Mutating a nanobody against ribosomal protein uL24

The target is large ribosomal subunit protein uL24 from unclassified Ignavibacteriota, possibly one domain of it: MKLKIKKGDTVQVITGVDKGKEGRVLEIYPSKMKVLVEGVNEKIKHEKPSQQNQQGGRVTKSAPLHYSNVKLIQSK

The starting binder is a nanobody (VHH) of 114 residues: DVQLQESGGGLVQAGGSLRLSCAASGSISSISLMGWWRQAPGKEREFVARIFIQGNTRLADSVKGRFTISIDSAENTLALQMNRLKPEDTAVYYCFALRGSYYWGQGTQVTVSS

Backbone model:
Amino acid sequence: MKLKIKKGDTVQVITGVDKGKEGRVLEIYPSKMKVLVEGVNEKIKHEKPSQQNQQGGRVTKSAPLHYSNVKLIQSK
Amino acid sequence: DVQLQESGGGLVQAGGSLRLSCAASGSISSISLMGWWRQAPGKEREFVARIFIQGNTRLADSVKGRFTISIDSAENTLALQMNRLKPEDTAVYYCFALRGSYYWGQGTQVTVSS
């Protein structure tokens, strides 16, 4: 099946903890049937301090989610 | 980052109106959309309305025809005009903005008495 969602589209999450959130598709991963959506599926990571950057702590990063969890709202 | 400050909540009789405001500050030039969610006691949060910065809007079915969402771009202020309020509209209303991540305000209480 060809992926109908593309980079730049706006999608809405239809299941899970982010249900109802909308966001722009930042990246697609067709081989894994996943999309990266702005503001959706955010993970809190504890980055370790490094010699170049002494800031450790909580960092929020989005992770890709499966196409079945979103629906297309607006095509770019 | 984006800071959101809500105002305009309060107590109103059924059939009445309220206008919620949400002032955005900080790194606001890249905000793609803003909107409102609400949460009644003991219930899951619920989408209310959102507006793209370019003006396209979407409202929940439960509030269509009664609520209007708008942005005053000169003031960077999001507004929610709520008319013909019902007791079931009672909730804490949260402003949100999407700029890479979702940012949320502190919430403002709206209480509609019968």
């Amino acid at each position: 099946m060809k992926l109908k969602i593309k980079k730049g589209d706006t999608v809405q999450v239809i299941t899970g903890v982010d249900k109802g959130k909308e966001g722009r598709v930042l990246e697609i991963y067709p081989s894994k049937m996943k999309v990266l959506v702005e503001g959706v599926n955010e993970k809190i990571k504890h980055e370790k301090p490094s010699q170049q950057n002494q800031q450790g702590g909580r960092v929020t990063k989005s992770a890709p989610l499966h196409y079945s969890n979103v629906k297309l709202i607006q095509s770019k | 980052d984006v800071q959101l400050q809500e105002s305009g909540g309060g107590l109103v009789q059924a059939g009445g109106s309220l206008r919620l405001s949400c002032a955005a500050s900080g790194s606001i030039s890249s905000i793609s959309l803003m909107g409102w969610w609400r949460q009644a006691p003991g219930k899951e949060r619920e989408f209310v309305a959102r507006i793209f910065i370019q003006g396209n809007t979407r409202l929940a079915d439960s509030v269509k025809g009664r609520f209007t969402i708008s942005i005053d771009s000169a003031e960077n202020t999001l507004a929610l005009q709520m008319n013909r309020l019902k007791p079931e509209d009672t909730a804490v209303y949260y402003c949100f903005a999407l700029r890479g991540s979702y940012y949320w305000g502190q919430g403002t209480q709206v209480t509609v008495s019968s």

The site comprises target strand residues T10, Q12, G20 to R24, E42, I73 and Q74, and loop residues K19, E38 and G39. Numbering is sequential along each chain and follows no antibody scheme. All structures and binding effects here are computed predictions, with no experimental measurement behind them.

In the starting binder's CDR2, R50 and R58 form salt bridges with target E22, and F52 rests on target T10. In CDR3, L98 lies against target E38, the G100 backbone hydrogen-bonds to target E38 and G39, and S101 bonds to target E42. Binder Y102 covers target K21 and G39 and bonds to the E22 backbone. From the framework, W37 meets target K19, G20 and K21, and R45 bonds to the target V17 backbone. Each mutant is made from, and compared with, the parent sequence, meaning the best design so far. All mutations are in the binder.

L98Y, in CDR3, is predicted to destabilize the complex. The parent's leucine lies against target E38, whereas the tyrosine cannot be placed reliably. A rigid aromatic ring may fit this spot less well than leucine, but there are no new contacts to confirm that. L98 stays.

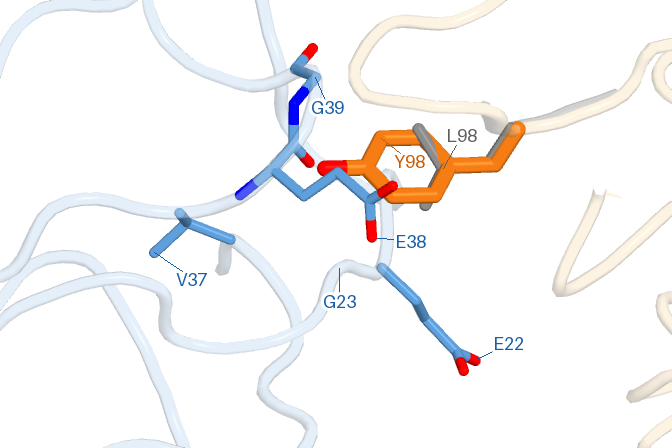
L98Y laid onto the parent's pose, with the old side chain in gray, the new one in orange and target E22, G23, V37, E38 and G39 in blue. The close-ups each come from a single predicted structure, whose polar contacts are dashed; the text goes by what most predictions agree on, which may be fewer bonds.

With S32F, in CDR1, predicted affinity is higher. The serine only grazes target E38, while the phenylalanine packs against target T10 and R24. The ring probably helps by covering the threonine methyl group and the long arginine side chain, surfaces that serine is too small to reach. Binder R58 also gains a hydrogen bond to the target G20 backbone. This mutant becomes the parent sequence.

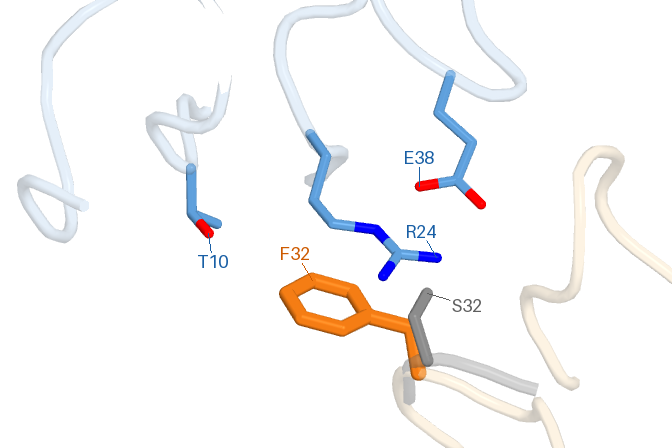
S32F with target T10, R24 and E38.

The CDR2 mutant R50H is a poorer predicted binder. Arginine both lies along target E22 and forms a salt bridge with it, and the histidine's position is uncertain. Histidine is shorter and mostly uncharged at neutral pH, so loss of the charge pair is a likely cause. R50 is kept.

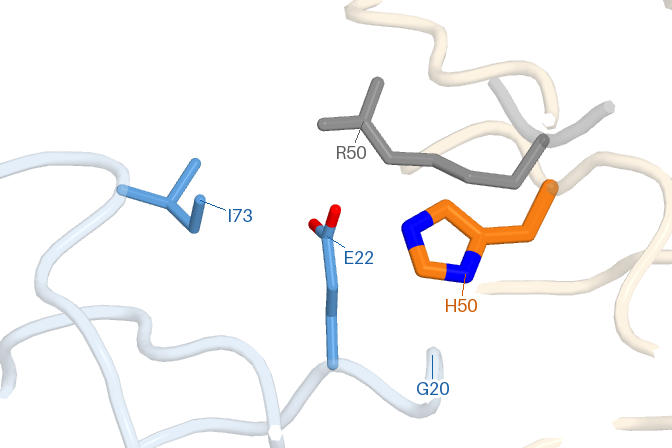
R50H near target G20, E22 and I73.

S30T, in CDR1, leaves computed binding about the same. The serine brushes target R24 and the threonine makes no lasting contact, which suggests a peripheral position. The bond from binder R58 to the target G20 backbone disappears at no evident cost. The parent sequence is unchanged.

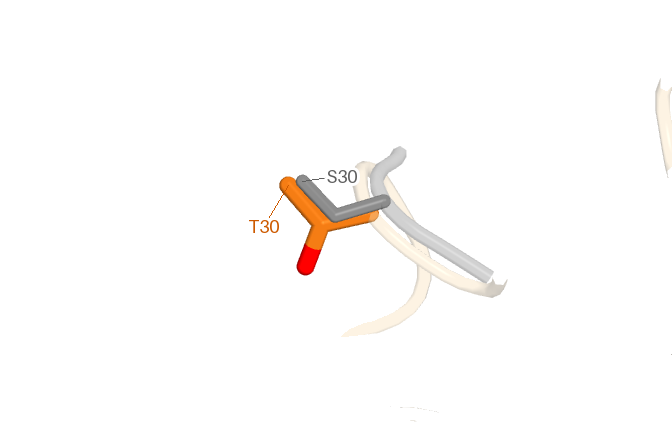
S30T, with no target residue close enough to be drawn.

For L33M, also in CDR1, computed binding goes up. Leucine hardly reaches target E22, but methionine settles against it. Its longer, unbranched chain may adapt better to the surface of this glutamate, whose charge is already paired with binder arginines. The R58 bond to target G20 is lost again, so it appears dispensable. L33M is carried forward alongside S32F.

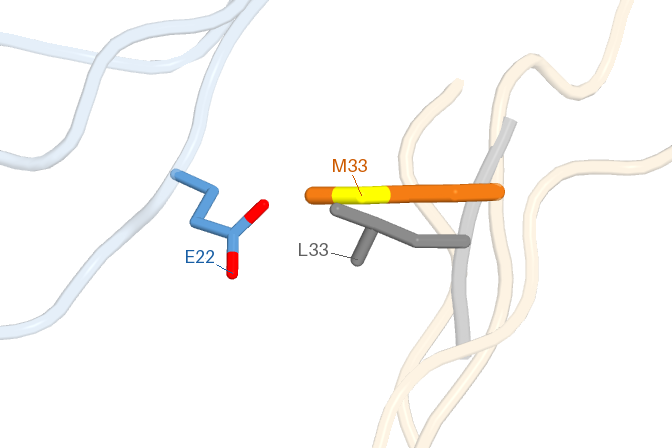
L33M beside target E22.

F52W+T57I+R99K is predicted to destabilize the complex severely. In the parent's CDR2, F52 sits against target T10 and Q74, and T57 has no steady partner. In CDR3, R99 just brushes target E38. None of the replacements can be located with confidence. The larger tryptophan could crowd a spot that phenylalanine already fills, but this mutant alone cannot separate the three mutations. None is retained.

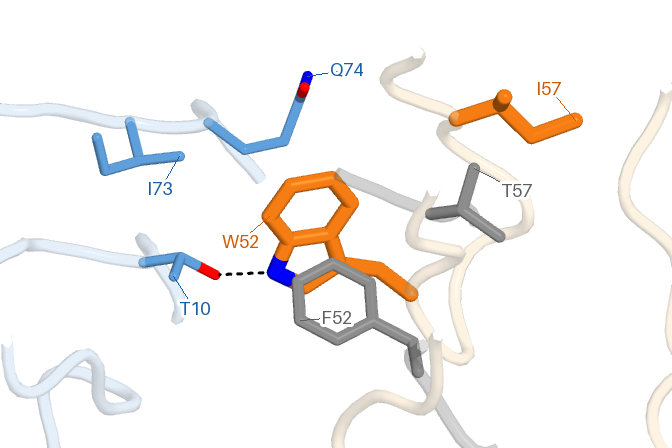
F52W and T57I with target T10, I73 and Q74.

R99K alone makes no appreciable difference to predicted affinity. Lysine keeps the positive charge and, like arginine, has only a glancing contact with target E38. It is therefore unlikely to explain the preceding result by itself. The parent sequence keeps R99.

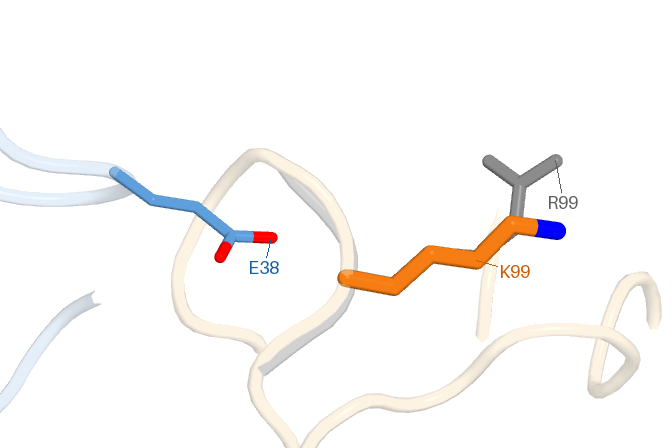
R99K beside target E38.

F52L+Q54E+N56S, all in CDR2, gives a better predicted binder. Leucine makes lighter contact with target T10 and Q74 than phenylalanine does. Meanwhile, binder E54 and S56 both hydrogen-bond to Q74, where Q54 has no steady contact and N56 only a faint one. A glutamine amide can donate and accept hydrogen bonds, so a carboxylate and a hydroxyl are suitable partners. The loop seems to trade packing for polar contacts, though the gain belongs to the set as a whole. All three mutations enter the parent sequence.

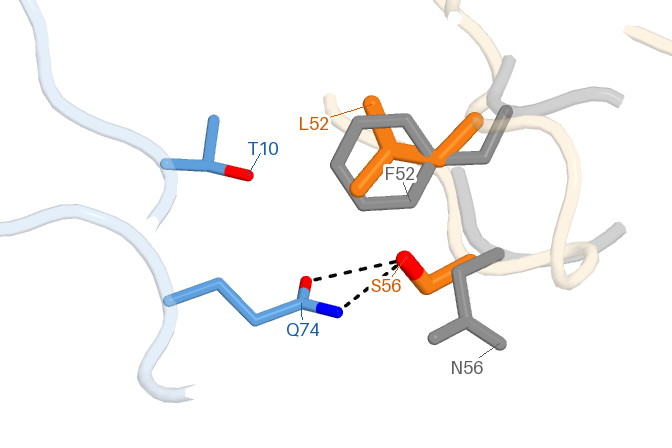
F52L and N56S with target T10 and Q74.

Computed binding holds roughly level with S29F+R99K+S101L. Position 29 in CDR1 has no persistent target contact with either side chain, and position 99 still skims target E38. In CDR3, S101 gives up its hydrogen bond to target E42, and the leucine instead lies against target E42 and T60. The backbone of binder Y102 gains a bond to E42. These gains and losses may cancel, and the mutant is not adopted.

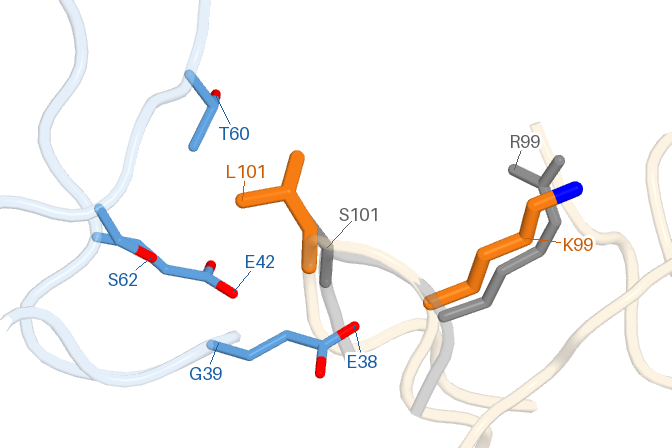
S101L and R99K with target E38, G39, E42, T60 and S62.

The reversion L52F lowers predicted affinity. Phenylalanine recovers its packing against target T10 and Q74, but binder E54 and S56 both lose their hydrogen bonds to Q74. This mutant isolates position 52 and suggests that the ring keeps those neighbors from reaching their partner. Closer packing at one position can thus come at the expense of more useful contacts nearby. L52 stays.

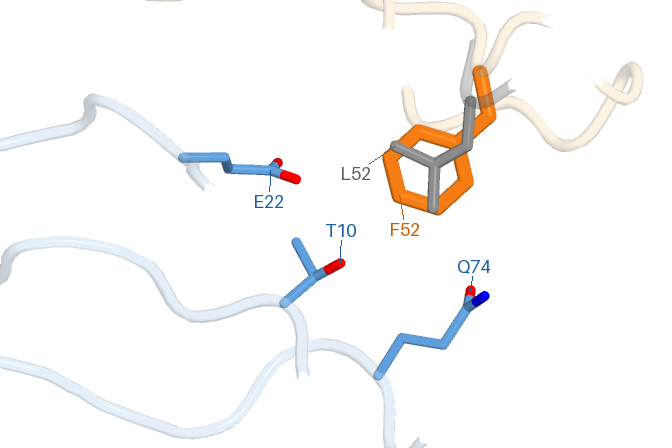
L52F with target T10, E22 and Q74.

F32Y is predicted neither to stabilize nor to destabilize the complex noticeably. In the current parent, F32 rests on target R24. Tyrosine preserves that contact and adds a hydrogen bond to target T10. The new bond may only repay the cost of taking the hydroxyl out of water. Either ring appears to serve, and F32 remains.

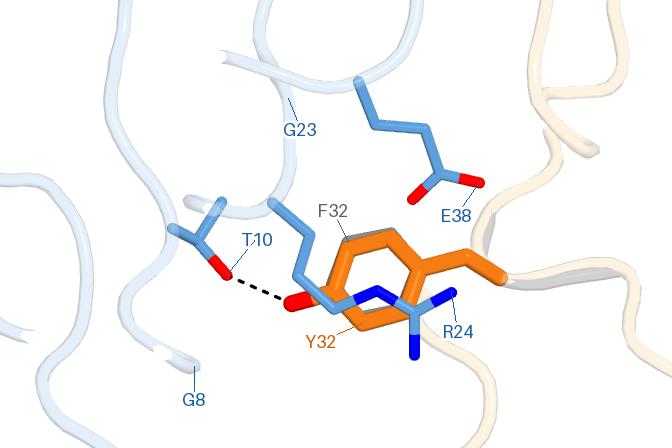
F32Y with target G8, T10, G23, R24 and E38.

With L98F, computed binding goes down sharply. Leucine's contact with target E38 gives way to a phenylalanine that has no dependable placement. Since tyrosine also fares poorly here, the difficulty probably lies in the size or flat shape of the ring, with or without a hydroxyl. The parent sequence keeps its leucine.

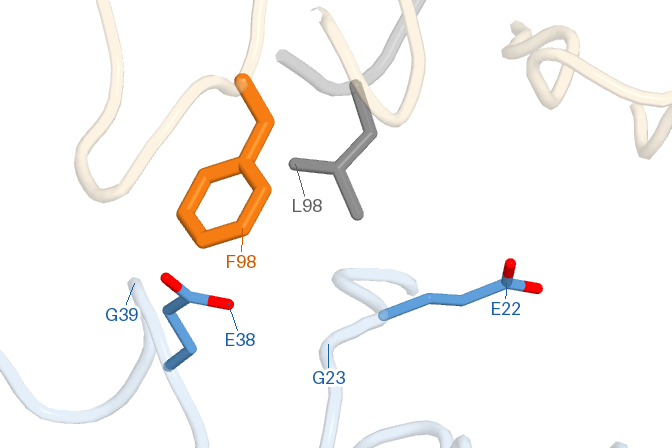
L98F with target E22, G23, E38 and G39.

Y102R, in CDR3, yields a poorer predicted binder. Arginine retains tyrosine's packing against target K21 and G39 and its bond to the E22 backbone. It even adds a bond to the G39 backbone, and its own backbone bonds to target E42. However, it brings a positive charge close to K21, and binder S101 loses its bond to E42. The repulsion and the lost bond plausibly outweigh the additions, and Y102 is retained.

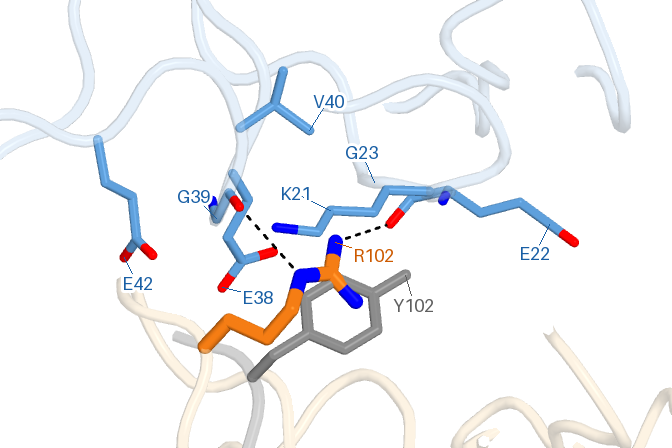
Y102R among target K21, E22, G39 and E42.

Predicted affinity is much lower for R50K+L98T+Y102R. The parent uses these positions for a salt bridge to target E22, packing against target E38 and coverage of target K21 and G39. Where the new side chains sit is unresolved. Y102R is already unfavorable alone. Lysine may also fail to reproduce arginine's reach, and threonine offers less nonpolar surface than leucine, but their separate effects are unknown. The mutant is set aside.

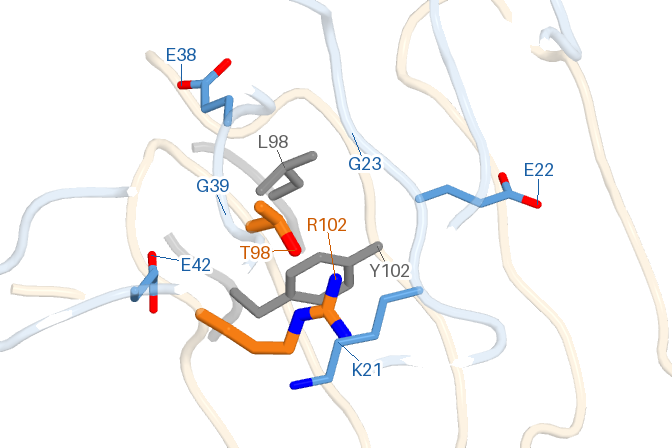
Y102R and L98T with target K21, E22, E38, G39 and E42.

R99K, now made in the parent that carries the CDR2 mutations, leaves predicted affinity essentially unchanged. Both side chains again make only marginal contact with target E38, so the altered CDR2 seems to create no preference between them. R99 stays.

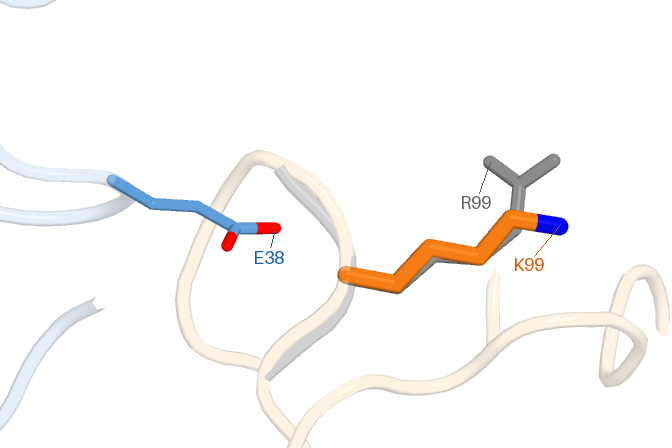
R99K in the current parent, next to target E38.

L98Y, repeated in this parent, is predicted to destabilize the complex strongly. As before, leucine sits against target E38 and the tyrosine's position is too uncertain to interpret. The result supports a poor fit for aromatic rings here, although the contacts do not explain why the penalty is larger this time. L98 is kept.

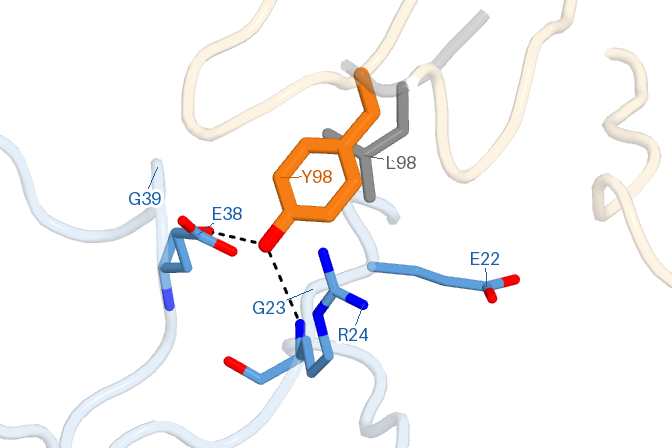
L98Y with target E22, G23, R24, E38 and G39.

T57I+R99K+S101L is about as good a predicted binder as the parent sequence. Neither residue at 57 engages the target steadily, and K99 skims target E38 as arginine does. L101 again replaces the serine's bond to target E42 with packing against E42 and T60, while the binder Y102 backbone gains a bond to E42. Tolerance of T57I and R99K here points to F52W as the likely problem in F52W+T57I+R99K, although the backgrounds differ. These mutations are not carried forward.

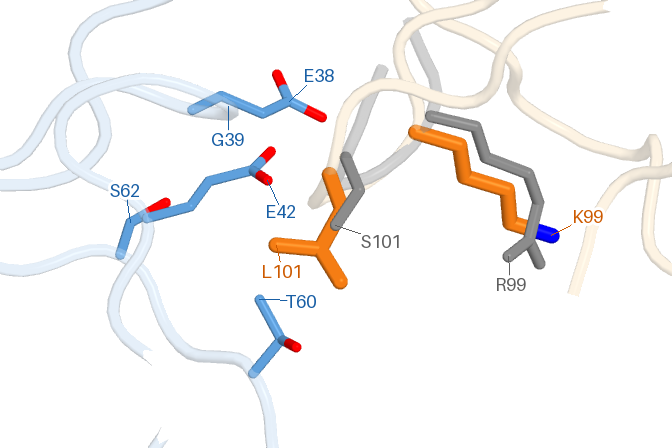
S101L and R99K near target E38, G39, E42, T60 and S62.

The best design overall is S32F+L33M+F52L+Q54E+N56S. Its predicted affinity is much higher than that of the starting nanobody, and its interface is modelled with moderate confidence.

Its sequence is: DVQLQESGGGLVQAGGSLRLSCAASGSISSIFMMGWWRQAPGKEREFVARILIEGSTRLADSVKGRFTISIDSAENTLALQMNRLKPEDTAVYYCFALRGSYYWGQGTQVTVSS

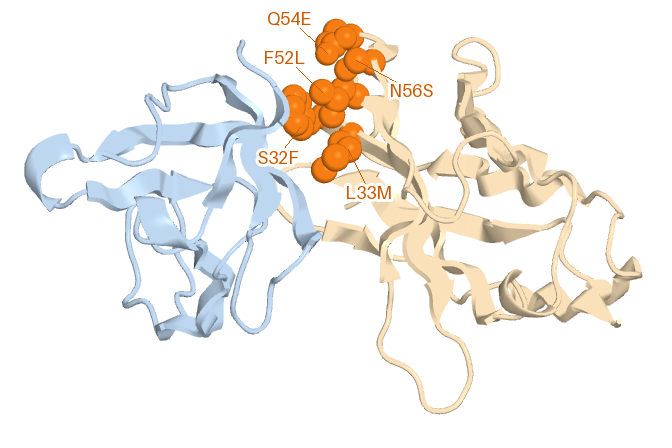
The whole final complex, with the target in pale blue, the binder in pale orange and the side chains that differ from the start as orange spheres.

Against this target, the predictions favor a binder that surrounds target E22, with arginines at 50 and 58 for salt bridges and methionine at 33 for packing. They favor an aromatic ring at 32, phenylalanine or tyrosine, over target R24. At target Q74, the preferred arrangement is hydrogen bonding from binder E54 and S56, with a leucine at 52 that appears to leave them room. In CDR3, the modelled interface rests on L98 against target E38, the G100 backbone bonded to E38 and G39, and Y102 over K21 and G39, while framework W37 covers target G20 and K21.

Binder position 101 appears to accept either serine or leucine next to target E42, and the substitutions tried at 29, 30, 57 and 99 show no predicted benefit. The predictions argue against aromatic rings at 98, histidine at 50, a positive charge at 102 beside target K21, and a bulky ring at 52 once E54 and S56 are in place.